# Antibody Fv substitutions against a tail fiber protein

Target, tail fiber protein (possibly a single domain): MTKRIVLLNESSTTQLLNAVHYDIETSVNLISTVVLLDTGKVANDKAIAGILTDLEPGSSASITLNGKVFNILLTD

Starting Fv: VH: QVQLQQWGAGLLKPSETLSLTCAVYGGSIRNAILSWIRQPPGKGLEWIGEILVGGSPNYNPSLKSRVTMSVDTSKNQFSLKVSSVTAADTAVYFCARLEVGGGLTEVWGKGTTVTVSS VL: QSVLTQPPSASGTPGQRVSISCSGSSSNIGDYSVWWYQQLPGTAPKLLIFDDDERPSGVPDRFSGSKSGTSASLAISGLRSEDEADYYCAALDSSLNAQVFGTGTKVTVL

In silico complex, binder last:
């Protein structure tokens, strides 16, 4: 079973990415990479880790990274 | 230490398709931004596009109708195709890999010279 | 017309400070961080500065970046002969939805 993290920005032009299953560190690196692609600036890894730590399957959270709003959804 | 090796045909005729491959050693193509950049002789750098494994590529709008980037995760490689080449596509082509984790590291290939004949 | 404009050349003697400007607009430098690349003769570019003023590991602190409004600057203090190279700024551009490079500056050490 593959869990997916869906990262959506304000424009809804976010890439759909499969997270490495059950690994917070890899998911932080993947999300920060996408944020760098979209904003041109390195993201705050601690903020991302905090959101992912509290996220339950089927839940989403909004976070502002580098001045843009991202929605992180953990499927299932 | 991550290293990139790149290869492909260096001499093309007009209308042919340019095809280049970049292999990553000492690191994975996953969780990294994979890019192609070119530099015409004696001129500046031009970004061609970028791709993240599992995502859609993003291309320079002046080139996007002719450009395809792809990944091969089983070989740890990524590739560039440019269709319908002309003399304006003559350049040195570089691949690059940017990893954010671990203190932000960007590594470039040594370049492949591509000449489109008249 | 280039989106990011740099002077074509700059020069100094060993030990001096050289500054390179990068002039853009609100759609690029105004909204997005500036990255700088060094290209030694016959080699691939190397990342020198990211996020306006951050240095990757291994880049000496005599290289520094700054940004004000829609312009950015790279400074090389304590100029050395090995700093003779081409230098490029880069940024995202929202109008093009693409990364753009500056026109490039050749630094000569006299």
């Amino acid at each position: 079973m593959t869990k997916r993290i869906v990262l959506l920005n304000e424009s809804s032009t976010t890439q759909l990415l499969n997270a490495v299953h059950y690994d917070i560190e890899t998911s932080v690196n993947l999300i920060s990479t996408v944020v760098l692609l979209d904003t041109g600036k390195v993201a705050n890894d601690k903020a991302i880790a905090g959101i992912l730590t509290d996220l339950e399957p089927g839940s989403s959270a909004s976070i502002t990274l580098n001045g843009k709003v991202f929605n992180i959804l953990l499927t299932d | 230490q991550v290293q990139l090796q790149q290869w492909g045909a260096g001499l093309l005729k007009p209308s042919e398709t340019l095809s280049l491959t970049c292999a990553v050693y000492g690191g994975s193509i996953r969780n990294a931004i994979l890019s192609w950049i070119r530099q015409p002789p004696g001129k500046g750098l031009e970004w061609i596009g970028e791709i993240l494994v599992g995502g859609s590529p993003n291309y320079n709008p002046s080139l996007k109708s002719r450009v395809t980037m792809s990944v091969d995760t089983s070989k740890n490689q990524f590739s560039l195709k440019v269709s319908s080449v002309t003399a304006a596509d003559t350049a040195v082509y570089f691949c690059a890999r940017l990893e954010v984790g671990g203190g932000l590291t960007e590594v470039w290939g040594k370049g492949t010279t591509v000449t489109v004949s008249s | 017309q280039s989106v990011l404009t740099q002077p074509p050349s700059a020069s100094g003697t060993p030990g001096q400070r050289v500054s390179i400007s990068c002039s853009g607009s609100s759609s690029n430098i105004g909204d997005y961080s500036v990255w700088w690349y060094q290209q030694l003769p016959g080699t691939a570019p190397k990342l020198l500065i990211f996020d306006d003023d951050e240095r990757p590991s291994g880049v000496p602190d005599r290289f520094s970046g700054s940004k004000s409004g829609t312009s950015a600057s790279l400074a090389i203090s304590g100029l050395r002969s090995e700093d003779e190279a081409d230098y490029y700024c880069a940024a995202l551009d929202s109008s093009l939805n693409a990364q753009v490079f500056g026109t490039g500056t050749k630094v000569t050490v006299l």

The site centred on target helix residues T33, L36, L37 and T39 and the following loop, G40 to V42. The heavy chain mainly met the helix, while the light chain covered its end and the loop. Numbering is sequential along each chain and follows no antibody scheme.

Nothing was measured in the lab: all structures and outcomes were computed predictions. Each design was compared with its parent, the best design up to that point.

1. Heavy-chain E99R reversed the charge of a CDR-H3 residue that had no stable target contact. The variant's predicted affinity was maintained, and the parent was kept. The arginine lay against target N29 and heavy-chain V100 reached target S32. Lost hydrogen bonds to target Q15 and G40 may have offset these gains.

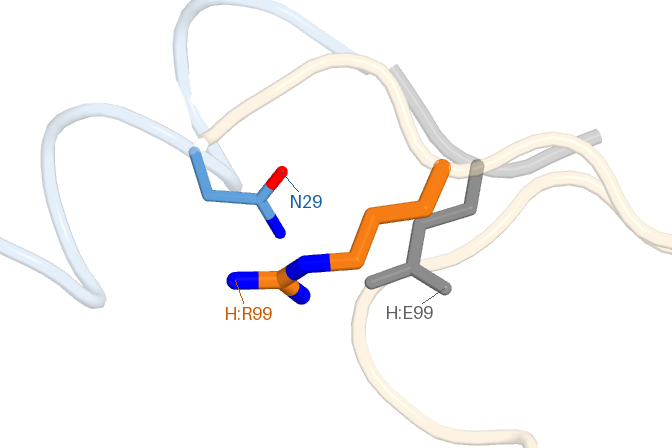
Heavy-chain E99R beside target N29, with the old side chain gray, the new one orange and the target blue. Each close-up shows one of several predicted models, with close polar atoms joined by dashes; some don't hold up in repeat predictions, and the text doesn't count them.

2. Heavy-chain V53Y enlarged a CDR-H2 residue that only grazed target L17. The parent was predicted to remain the better binder. The variant could not be placed reliably on the target, so no contacts explained the loss.

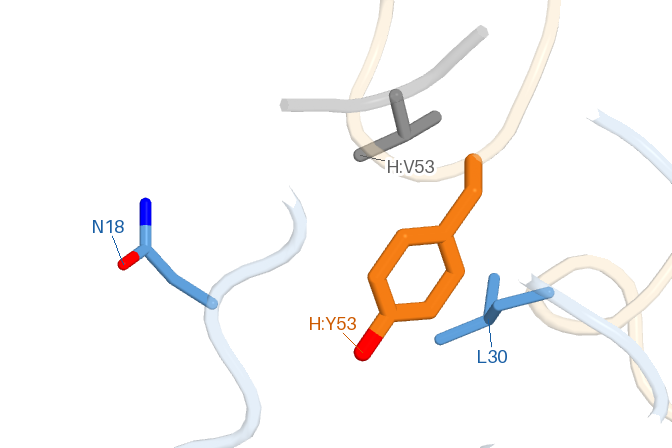
Heavy-chain V53Y with target N18 and L30.

3. Heavy-chain E99R and G102L were combined with light-chain D51N. Neither heavy-chain residue had a stable contact, while the aspartate touched target K41 and V42 and hydrogen-bonded to the V42 backbone. For predicted binding, the set was beneficial, and this design became the parent. The leucine rested on target E25 and V28, and its backbone bonded to target D45. The arginine met target N29, and the asparagine kept only the V42 contacts. Since E99R alone had been neutral, the leucine's wider coverage of the helix was a plausible cause, though it was not isolated.

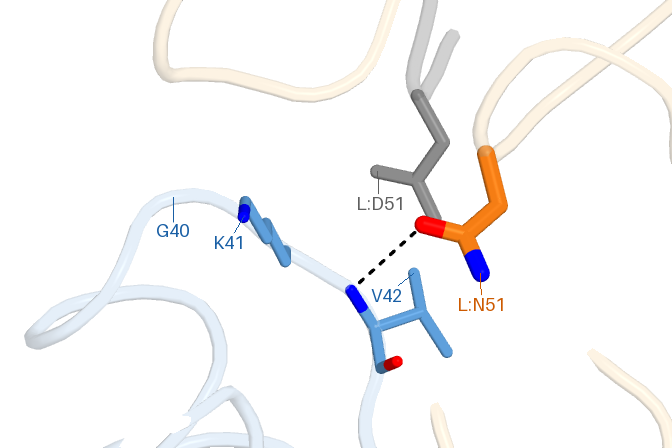
Light-chain D51N with target G40, K41 and V42.

4. Heavy-chain I33P and G101R replaced an isoleucine lying on target T33 and L37 and a glycine whose backbone bonded to target N29. The variant's predicted affinity decreased sharply, and its binding mode was uncertain. Proline may have distorted CDR-H1, or arginine may have crowded the helix.

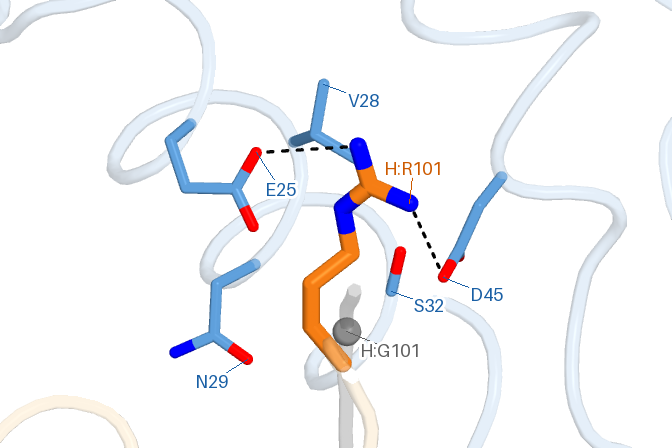
Heavy-chain G101R with target E25, V28, N29, S32 and D45.

5. Heavy-chain V100K changed a CDR-H3 valine that sat against target S32, T33 and L36 and bonded through its backbone to target N29. The parent was predicted to be by far the better binder. No reliable complex emerged, but a long, charged side chain probably suited this partly hydrophobic patch poorly.

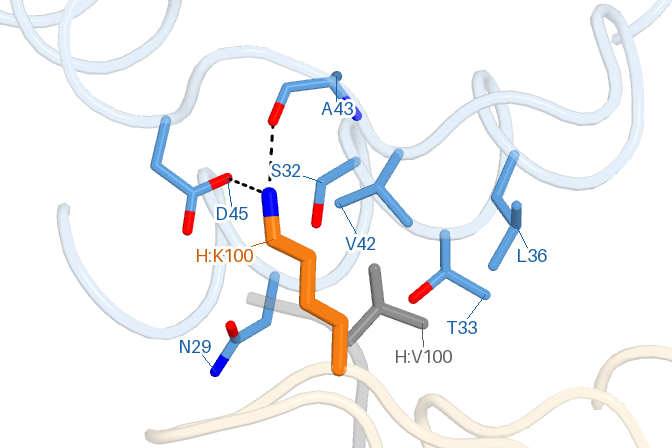
Heavy-chain V100K with nearby target residues, including N29, S32, T33 and L36.

6. Light-chain Y32W and F50I altered a CDR-L1 tyrosine on target T39 and G40 and a framework phenylalanine on target V42. For modelled binding, the pair was detrimental. Both new residues kept those partners, and light-chain N51 reached target K41, but the backbone hydrogen bond between light-chain S33 and target G40 disappeared. That loss may have mattered, and either substitution could have caused it.

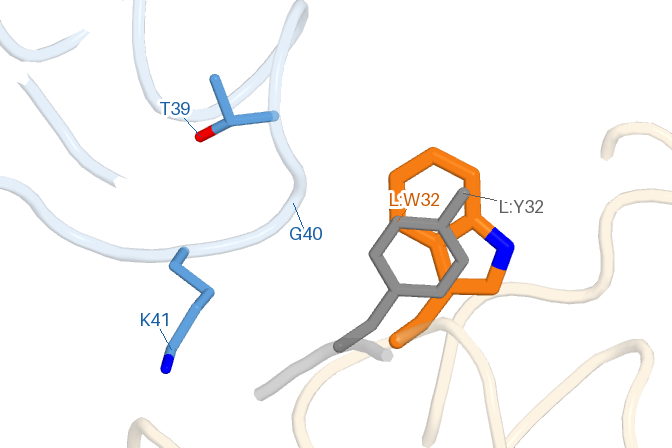
Light-chain Y32W with target T39, G40 and K41.

7. Heavy-chain N31Y came with light-chain S33D and N51W. Heavy-chain N31 had bonded to target N29 and touched target L30. Light-chain S33 and N51 had bonded to the target backbone at G40 and V42, and leaned on K41 and V42, respectively. Predicted affinity decreased greatly, with no dependable placement of the Fv. The large rings or the new charge may have disrupted these close polar contacts.

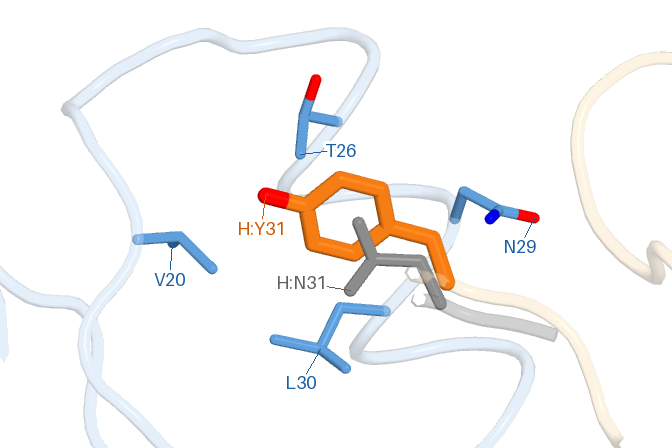
Heavy-chain N31Y with target V20, T26, N29 and L30.

8. Heavy-chain L52H replaced a CDR-H2 contact with target T33, while light-chain S33D and N51Y changed the same two residues on the target loop. The parent was expected to bind far better, and the variant's contacts were unresolved. As in design 7, light-chain S33D was paired with an aromatic at position 51, suggesting that one or both fitted the loop poorly, although the heavy-chain substitutions could have contributed.

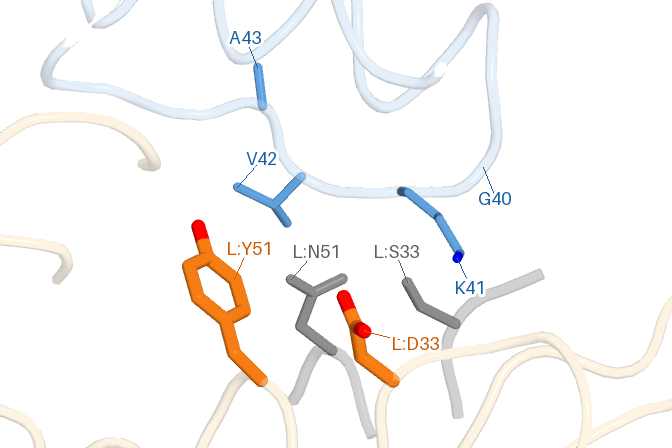
Light-chain S33D and N51Y with target G40, K41, V42 and A43.

9. Heavy-chain R99E and G101E changed two residues contacting target N29, and light-chain N97S changed a CDR-L3 residue with no lasting contact. For predicted binding, the combination was strongly detrimental. No trustworthy structure resulted. The glutamates may have been repelled by target E25 and D45, or heavy-chain position 101 may not have tolerated a side chain.

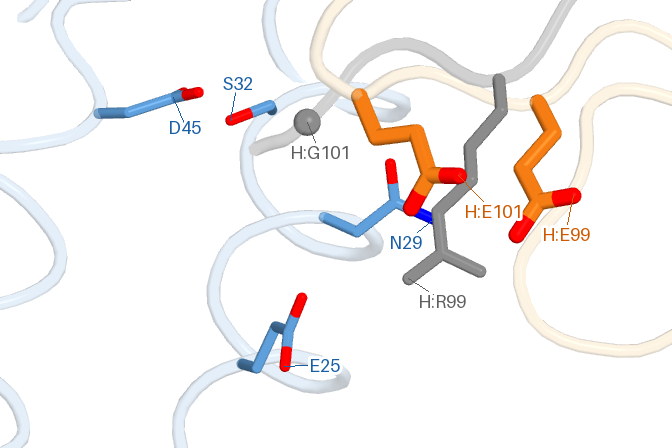
Heavy-chain G101E and R99E with target E25, N29, S32 and D45.

10. Light-chain Y32K removed the ring lying on target T39 and G40. The variant's computed affinity was maintained, and the parent stayed. The lysine hydrogen-bonded to the target T39 backbone, perhaps compensating for the lost packing.

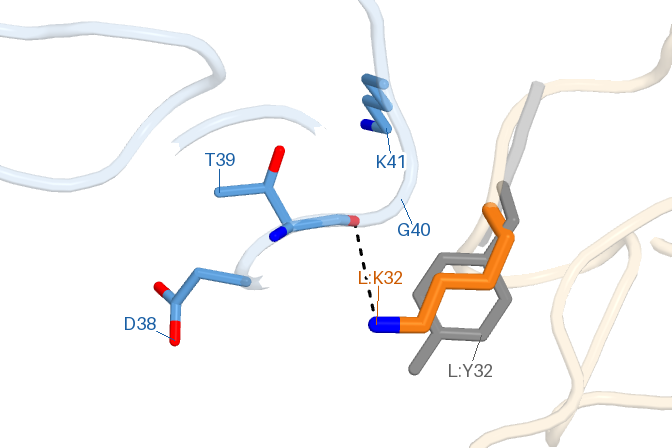
Light-chain Y32K with target D38, T39, G40 and K41.

11. Light-chain L92N put a polar side chain at a CDR-L3 position that only brushed target G40. The variant was predicted to match the parent and was not carried forward. The asparagine made the same faint contact, suggesting that this position contributed little.

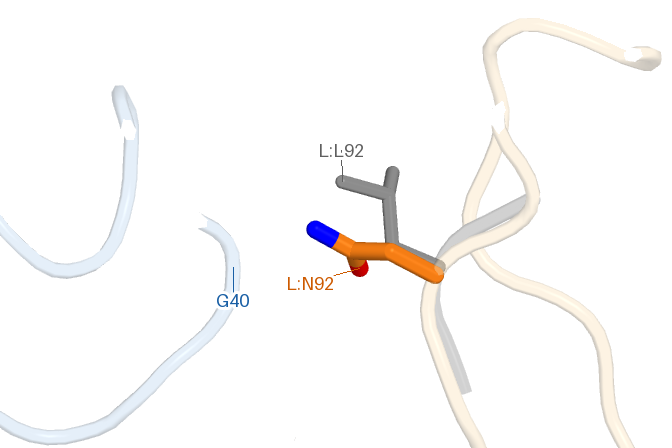
Light-chain L92N with target G40.

12. Light-chain S33G removed a side chain resting on target K41, at the residue whose backbone paired with that of target G40. For predicted binding, the substitution was beneficial, and this design became the parent. The backbone bond remained and nothing new formed, so contacts alone did not explain the gain. Glycine may have let CDR-L1 settle against the target loop with less strain.

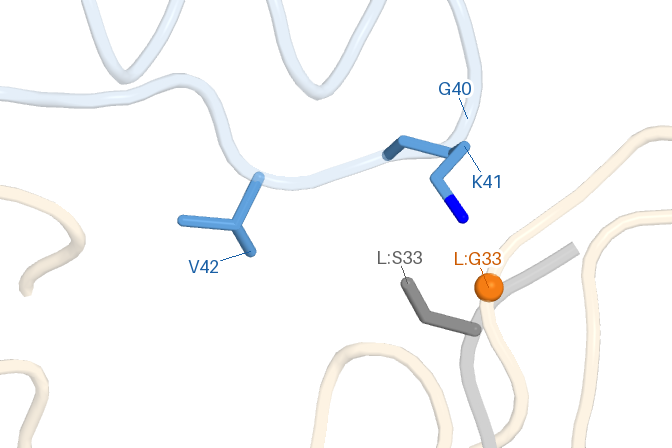
Light-chain S33G with target G40, K41 and V42.

13. Heavy-chain G101L added a side chain to the glycine bonded to target N29. The variant's predicted affinity decreased steeply. The leucine kept that bond and touched target E25, V28 and N29, and other contacts formed elsewhere. However, heavy-chain R99 lost target N29, and heavy-chain V100 exchanged target T33 and L36 for V42. A bulky residue here probably displaced CDR-H3, which would also fit designs 4 and 9.

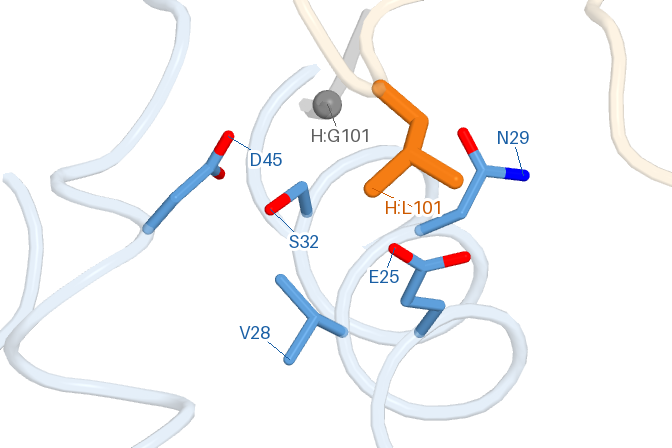
Heavy-chain G101L with target E25, V28, N29, S32 and D45.

14. Heavy-chain R99E and L102G restored two starting residues, alongside light-chain L92S. The old side chains had met target N29, target E25 and V28, and, faintly, target G40, respectively. The parent was predicted to be the better binder. The glycine kept the backbone bond to target D45 but lost the leucine's packing, the glutamate and serine only skimmed their partners, and heavy-chain V100 left target L36. Reduced packing along the helix was the likely cause, though no single substitution could be blamed.

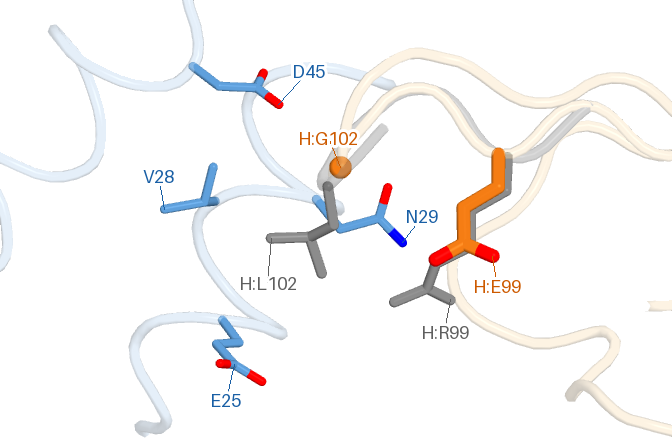
Heavy-chain L102G and R99E with target E25, V28, N29 and D45.

15. Heavy-chain I29V and G55L changed residues in CDR-H1 and CDR-H2 that had no stable target contact. For predicted binding, the pair was beneficial, and both were kept. The valine still made no steady contact, the leucine lightly touched target L16, V34 and L37, and heavy-chain N31 regained target L30. Covering that hydrophobic patch or subtly adjusting CDR-H1 could have helped, but the two were not tested separately.

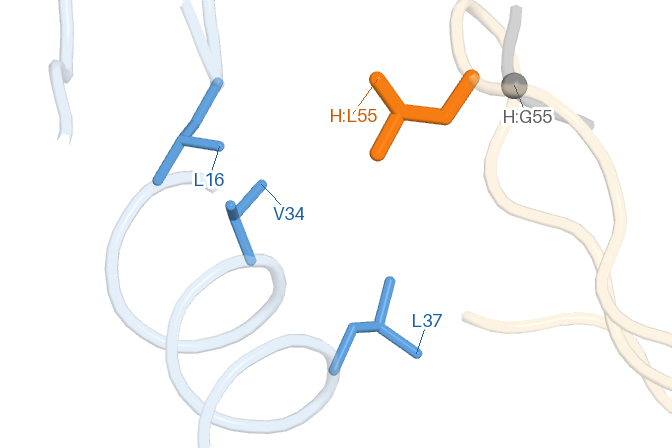
Heavy-chain G55L with target L16, V34 and L37.

Design 15 was the best overall, with a confidently modelled interface and far better predicted binding than the start. It carried heavy-chain I29V, G55L, E99R and G102L, and light-chain S33G and D51N.

Final Fv: VH: QVQLQQWGAGLLKPSETLSLTCAVYGGSVRNAILSWIRQPPGKGLEWIGEILVGLSPNYNPSLKSRVTMSVDTSKNQFSLKVSSVTAADTAVYFCARLRVGLGLTEVWGKGTTVTVSS VL: QSVLTQPPSASGTPGQRVSISCSGSSSNIGDYGVWWYQQLPGTAPKLLIFNDDERPSGVPDRFSGSKSGTSASLAISGLRSEDEADYYCAALDSSLNAQVFGTGTKVTVL

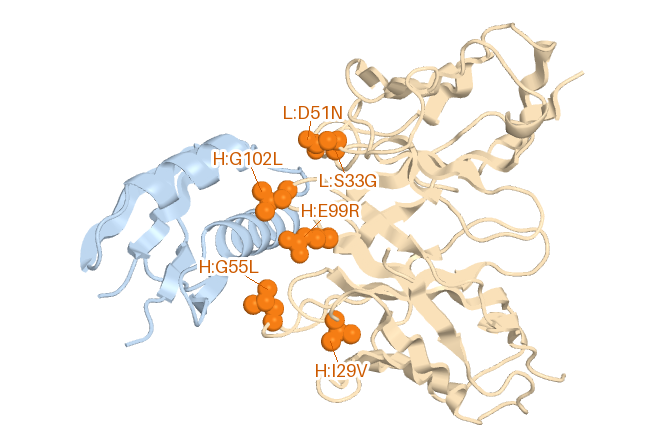
The final complex, with the target pale blue, the Fv pale orange and side chains that differ from the start as orange spheres.

On the target helix, the predictions favored a CDR-H3 with compact, hydrophobic heavy-chain V100 against target S32, T33 and L36, and heavy-chain G101 supplying backbone hydrogen bonds. Heavy-chain L102 over target E25 and V28, heavy-chain R99 on target N29, and heavy-chain V29 and L55 were favored only in combinations. Hydrophobic heavy-chain I33 and L52 covered target T33 and L37, and heavy-chain N31 met target N29 and L30.

On the target loop, the predictions favored close backbone contact, with light-chain G33 bonded to target G40 and small, polar light-chain N51 bonded to target V42. Aromatic light-chain W35 and F50 also lay against that valine, while light-chain positions 32 and 92 tolerated lysine and asparagine, respectively. The clearest things to avoid were lysine at heavy-chain 100 and bulk at heavy-chain 101. Proline at heavy-chain 33, aspartate at light-chain 33 and aromatics at light-chain 51 appeared only in strongly disfavored combinations, and tyrosine at heavy-chain 53 was disfavored on its own.